Scientist: The target is a DUF2489 domain-containing protein from Shewanella gelidii, and the site is a helix crowded with lysines, with a few greasy side chains between them and some acids close by. How does a small binder grip the greasy spots while also satisfying charges of both signs? These are the sequences, the target's possibly only one domain of the protein.
Target: MTSYAAYLLFKLKKQNMAQKQEQQRQSKLQQQKRNAIYADIRYIAQAMIDDRCELSEGVMRIAKLFEQAAMAEHVQTEYPGIFAHFAVIEHHPIMNARKQLDKQARMKLDLKRMKSESKLEQSILEDAKKLIDFNNKIH
Starting binder, 63 residues: GLSSKRARAIWLYMEPEYRKLKGKSREEKAKILAKLFRRFMPPEEAEEYAKVFVEVMEEDEEE

The two are predicted to dock like this:
């Protein structure tokens, strides 16, 4: 009886240790994925400042990365230029879907994008400067 | 489409000129702005952009 009980407790302990090791491995993998997203955000922000990335491209890519990290709602008030411009362009068709539009519809979308870029350029670039050192401060 | 830098330059030039046209009809605004857009593009394209520009600006003003 006591030998069998000790045996069962030992097996349970081994199972618990294996579960903890797997949980730690999964946690490290998730942190690596988040760190890669944050590095991409910093890189795109720097490219926008260096004029190596168009404003609308950078805004779209950064906002999508925040969505991928499930942070978009948490950071909207902190990066108001980026998210204000994203609201204008986020549903604009691209690539083949854009080509299916007639010419005047494409011109209208382009003019709306240009207007927003003209209005928000300074705010977008100020947000990009804050993002150069982006580090997740939300746990 | 147009690059962000070229687009911003055009927009910075055109917006004050549009505001000078307050009170004119949509058609007259488009004619005047088409002449200004010719600084940046061929005449046919300038006419098309001017019409759409007035449409976009008037939609914002309805708000």

Colleague: The starting binder uses two helices. In the model, helix 1 faces the target's M114 and its acids E54, E117 and E121, while helix 3 lies along M107, K108, L111, K112 and K115. Structures and outcomes here are all computed: "better" and "worse" come from scoring the interfaces of predicted structures, not from measurement.

Scientist: Start with A7G. Residue 7 is on the binder's helix 1, where the alanine packs against the target's M114. What does removing its methyl group do?

Colleague: The mutant is predicted to bind better, so A7G is carried forward. G7 hardly contacts M114, and the binder's F53 loses L111, but W11 gains a hydrogen bond to the backbone of L111. My inference is that a smaller residue 7 lets its neighbours settle differently, and that this outweighs the lost methyl contact.

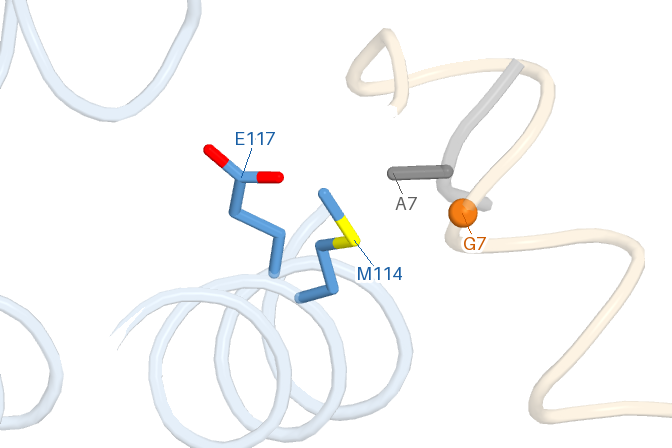
A7G in close-up, with the old side chain gray, the new one orange, and the target's M114 and E117 blue. Only one of the repeated predictions is pictured each time, with dashes for its possible hydrogen bonds; the discussion ignores those that don't recur across predictions.

Scientist: Next, R8H/E48I. On helix 1, R8 forms a salt bridge with the target's E121; on helix 3, E48 pairs with K103 and touches M107. What if both change?

Colleague: This one is predicted to bind worse, and the current lead stays as it was. H8 still touches E117 and S118 but loses the salt bridge to E121. I48 keeps M107 and adds Q104, at the cost of the K103 pairing. Lost charge pairing probably hurts, though the two changes can't be separated here.

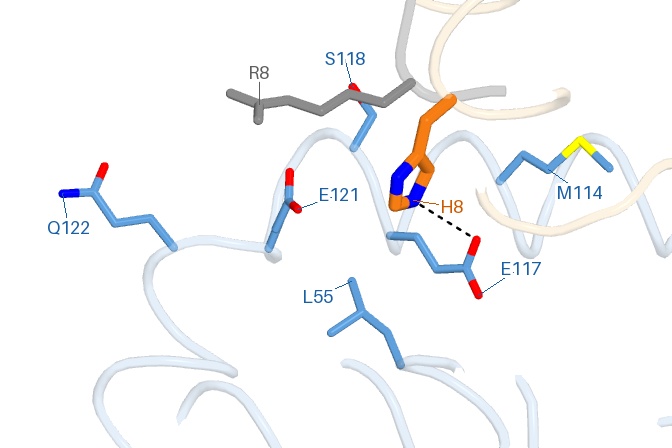
R8H in close-up, with the target's L55, M114, E117, S118, E121 and Q122.

Scientist: Now W11Y/V52A. W11, on helix 1, covers L111, M114 and K115 and hydrogen-bonds to the backbone of L111. V52, on helix 3, packs on M107, K108 and L111. Both side chains shrink. Does the interface suffer?

Colleague: No, the mutant is predicted to bind better, and both changes join the current lead. Y11 rests on K115 and S118, giving up the hydrogen bond; A52 keeps M107 and K108 but lets go of L111, which F53 picks up again. The direct contacts get no richer, so they don't explain the gain. Smaller side chains may simply fit better here, but that is a guess about the pair.

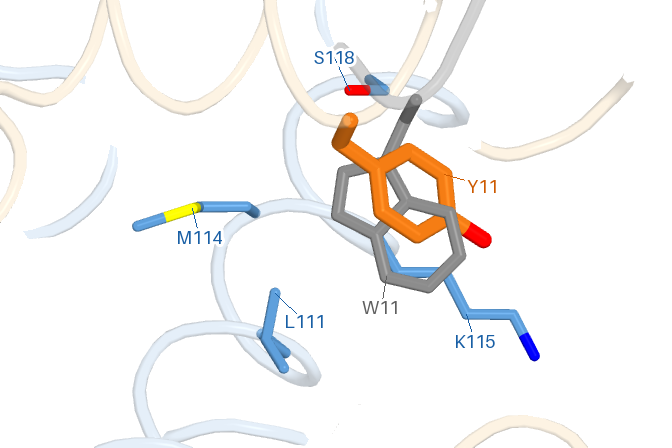
W11Y in close-up, with the target's L111, M114, K115 and S118.

Scientist: What about G7N/V56E? G7 barely meets M114, and V56 on helix 3 packs on K108 and K112. A glutamate among lysines sounds natural.

Colleague: Even so, it is predicted to bind worse, and neither change is kept. E56 does form salt bridges with K112 and K115, and N7 packs on M114, while the binder's L2 loses its own contact with M114. A polar asparagine may be a poor partner for that greasy methionine, but the pair leaves the blame open. More contacts, evidently, don't guarantee a better prediction.

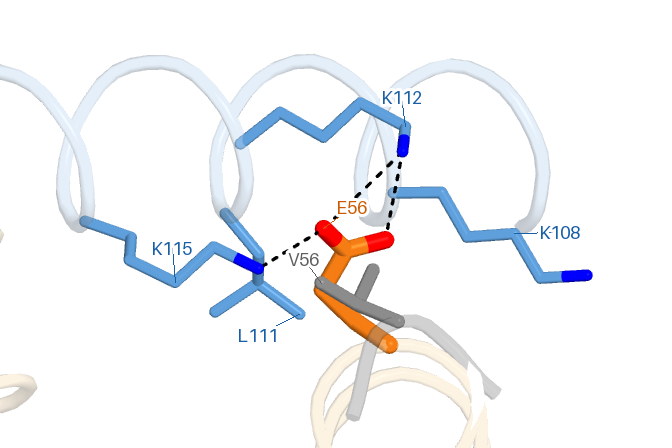
V56E in close-up, with the target's K108, L111, K112 and K115.

Scientist: Then L2P/E48G. L2 sits in the loop before helix 1 and packs on M114. E48 still has its K103 salt bridge and its packing on K103 and M107.

Colleague: That mutant is predicted to bind better, and P2 and G48 enter the current lead. P2 still covers M114. G48 loses every side-chain contact, yet its backbone now hydrogen-bonds to Q104, and nearby E45 reaches M107. So the K103 salt bridge looks dispensable, at least alongside L2P. The gain belongs to the pair.

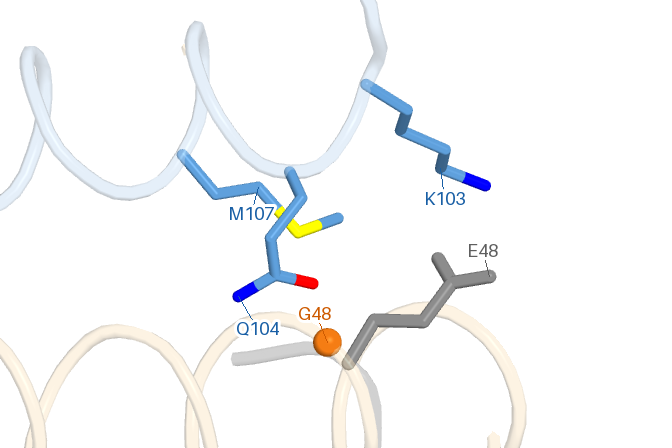
E48G in close-up, with the target's K103, Q104 and M107.

Scientist: Y11H/A52V next. Y11 touches M114, K115 and S118, and A52 touches M107 and K108. The valine goes back to what the starting design had.

Colleague: It is predicted to bind much worse, so Y11 and A52 remain. V52 regains L111, but H11 holds only K115, and P2 loses M114. The smaller, more polar histidine ring probably covers the greasy surface less well. How much of the damage comes from V52 is unclear.

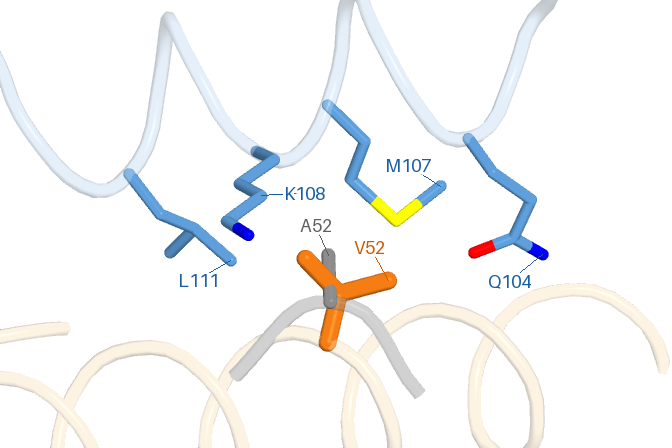
A52V in close-up, with the target's Q104, M107, K108 and L111.

Scientist: How about S4R/R8Q, both on helix 1? S4 hydrogen-bonds to E54 through its backbone and to E117 through its side chain. R8 has salt bridges with E117 and E121.

Colleague: Worse again, by the prediction, and the current lead is unchanged. R4 only packs on E54, with both of the serine's hydrogen bonds gone. Q8 manages a hydrogen bond to E121 but loses both salt bridges and its contact with L55. A neutral glutamine can't replace arginine's positive charge beside two acids, which likely contributes.

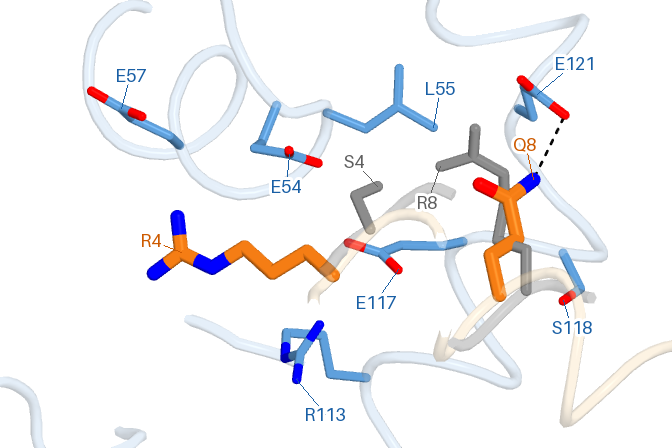
S4R and R8Q in close-up, with the target's E54, L55, E57, R113, E117, S118 and E121.

Scientist: Try L12K alone. L12 is on helix 1 and packs on the target's S118.

Colleague: The prediction improves: this mutant is expected to bind better, and K12 is carried forward. The lysine gives up S118 for a salt bridge with E121, and I10 now packs on M114. Since this is a single change, the gain is its own. Opposite charges are the likely reason, as leucine had nothing to offer an acid.

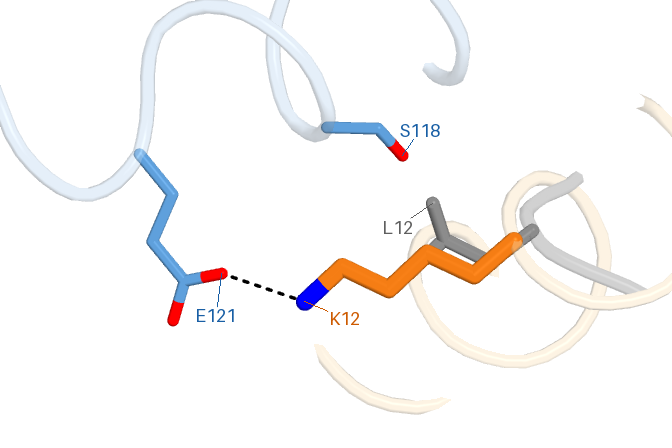
L12K in close-up, with the target's S118 and E121.

Scientist: Back to residue 4, with S4Y. Could a large aromatic ring do more there than a small serine?

Colleague: It is predicted to bind worse, so S4 stays. Y4 spreads over E54, S56 and R113, but the hydrogen bonds to E54 and E117 vanish. P2 also loses its backbone hydrogen bond to R113, and I10 its contact with M114. Tyrosine's bulk probably disturbs a spot that suits a small side chain.

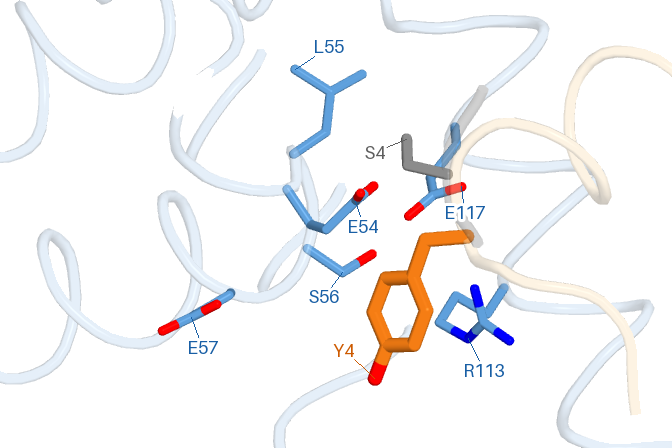
S4Y in close-up, with the target's E54, L55, S56, E57, R113 and E117.

Scientist: E59R reverses a charge. E59 is on helix 3, in salt bridges with K108 and K112.

Colleague: Surprisingly, the mutant is predicted to bind about as well as the current lead, which keeps E59. R59 finds no steady partner on the target, as expected for a positive charge near lysines, while M57 gains contact with K115. I infer that the two salt bridges add little to the predicted binding.

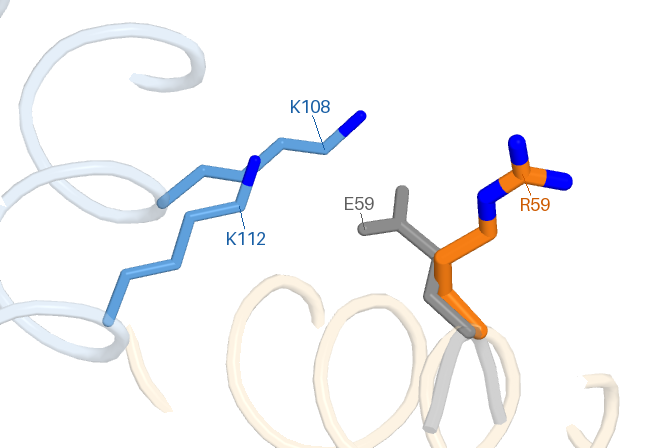
E59R in close-up, with the target's K108 and K112.

Scientist: And M57Q/E59S? M57 is also on helix 3, with no steady contact of its own in the current lead.

Colleague: No real difference is predicted, and neither change is adopted. Q57 gains a hydrogen bond to K115, whereas S59 touches nothing and the salt bridges to K108 and K112 disappear. The two effects might cancel, or both might be small; the pair can't say which.

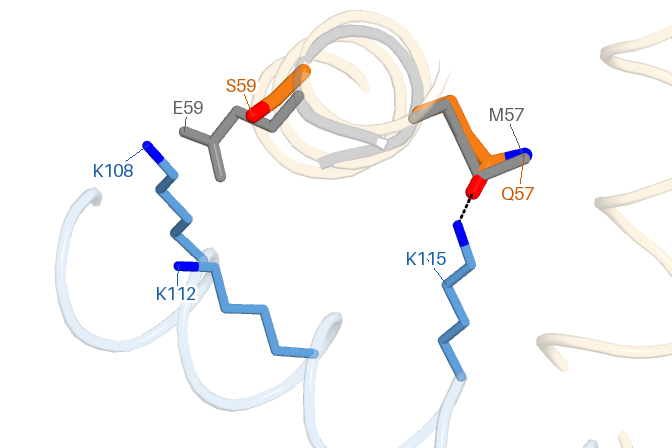
M57Q and E59S in close-up, with the target's K108, K112 and K115.

Scientist: Consider P2E/S4H. P2 packs on M114 and its backbone hydrogen-bonds to R113, and S4 has its bonds to E54 and E117.

Colleague: The mutant is predicted to bind worse, leaving P2 and S4 in place. H4 hydrogen-bonds to E54 and R113, but loses E117. E2 gives up both of the proline's contacts and only grazes E54. Putting a negative charge near that acid, in place of a greasy side chain on M114, is a plausible part of the problem.

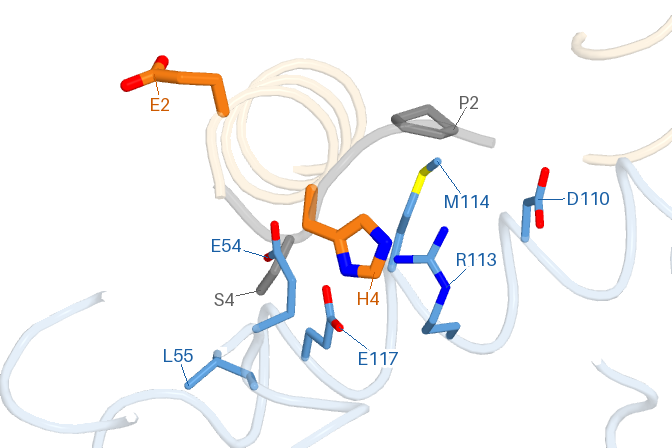
P2E and S4H in close-up, with the target's E54, L55, D110, R113, M114 and E117.

Scientist: Y49S, then. Y49 sits on helix 3, packing on M107, D110 and L111 and hydrogen-bonding to D110.

Colleague: Without the tyrosine, binding is predicted to be worse, so Y49 is retained. S49 barely reaches M107 and L111, and the hydrogen bond to D110 is gone. P2 also loses both R113 and M114. Serine is probably too small to cover the greasy patch that the ring covers.

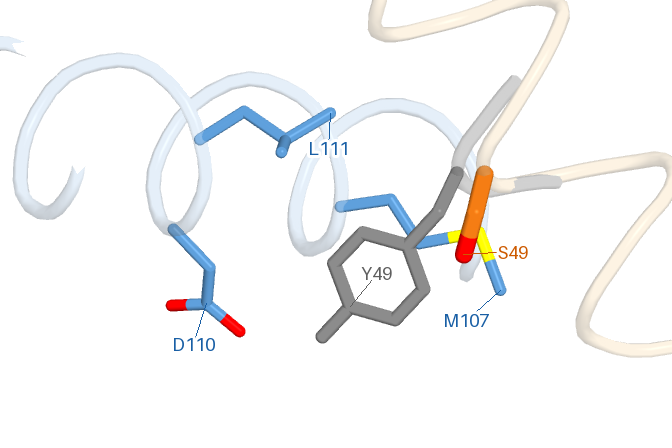
Y49S in close-up, with the target's M107, D110 and L111.

Scientist: What of G23P/D60E? G23 is in a loop away from the target, and D60 on helix 3 has a salt bridge with K115.

Colleague: About equal, by the prediction, and the current lead stands. P23 makes no contact either. E60 keeps K115 and adds K119, but S4 loses its backbone hydrogen bond to E54. One more charge pair at this end of helix 3 seems to bring little.

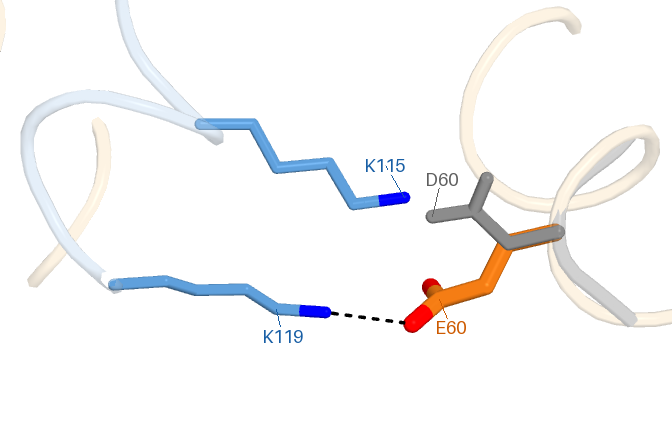
D60E in close-up, with the target's K115 and K119.

Scientist: Y11H/E45D brings the histidine back, this time with a shorter acid on helix 3, where E45 packs on M107.

Colleague: It is predicted to bind worse, and both changes are dropped. H11 touches the same three residues as Y11, namely M114, K115 and S118, and D45 even adds a salt bridge with K103. The contacts don't explain this result, and the pair doesn't show which change is at fault.

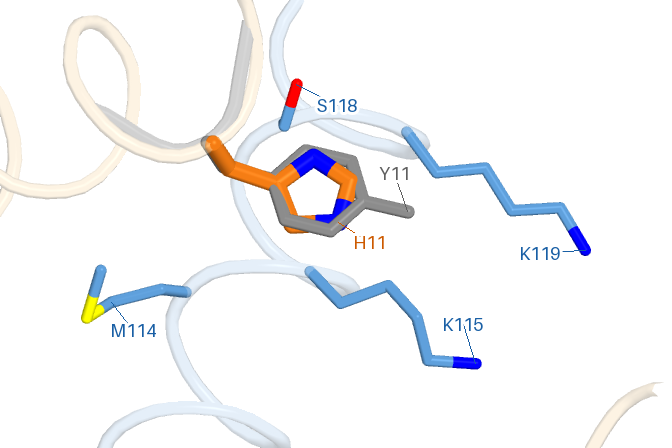
Y11H in close-up, with the target's M114, K115, S118 and K119.

Scientist: Y11Q tests that position alone. Can a flexible polar chain stand in for the ring?

Colleague: Not according to the prediction, which is much worse, so Y11 is kept. Q11 holds K115 and S118 but loses M114. I10 lets go of M114 too, P2 loses its bond to R113, and Y49 its bond to D110. Losing the aromatic surface is the likely cause, and here no second change clouds the picture.

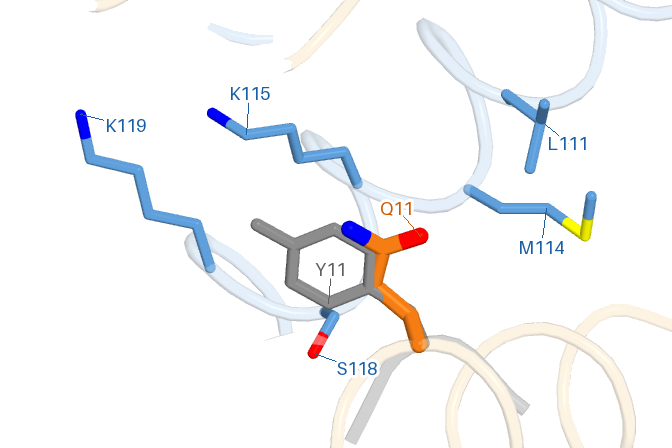
Y11Q in close-up, with the target's L111, M114, K115, S118 and K119.

Scientist: So which design comes out on top?

Colleague: The one carrying A7G, L2P, W11Y, L12K, E48G and V52A. It is predicted to bind much better than the starting design.
Final binder: GPSSKRGRAIYKYMEPEYRKLKGKSREEKAKILAKLFRRFMPPEEAEGYAKAFVEVMEEDEEE

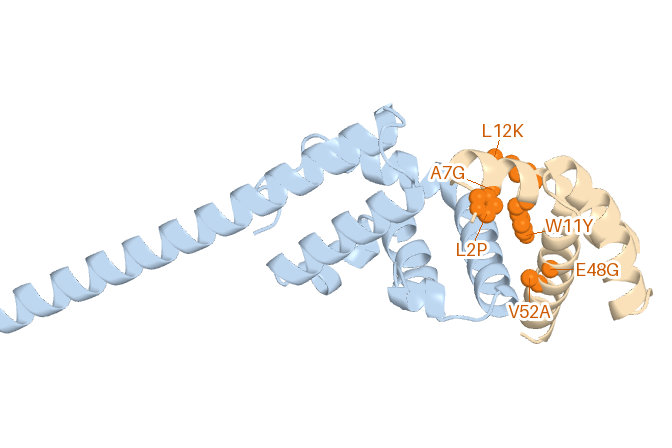
The whole final complex, with the target pale blue, the binder pale orange, and the side chains that differ from the start as orange spheres.

Scientist: What does this target want from a binder, then?

Colleague: On helix 1, the predictions favor a tyrosine at 11 over M114, K115 and S118; glutamine is much worse there, and histidine did badly in both pairs that carried it. They favor positive charge facing the target's acids: K12 clearly, and R8 probably, since both of its replacements came in losing pairs. Position 4 suits a small serine that bonds to E54 and E117; tyrosine fails there alone, and arginine and histidine fail in company. Glycine at 7 beats alanine, and proline at 2 looks good over M114, though it arrived with G48.

On helix 3, Y49 matters for M107, D110 and L111, and a small residue such as A52 seems to suit the space beside it. Acids facing the lysines are less decisive: changing E59 or D60 hardly moves the prediction, and adding E56 came with a loss. So what the predictions favor is guarding the two tyrosines and the positive charges on helix 1, keeping positions 4 and 7 small, and not counting on extra salt bridges to the lysines. Whether any of these designs really binds is still unknown.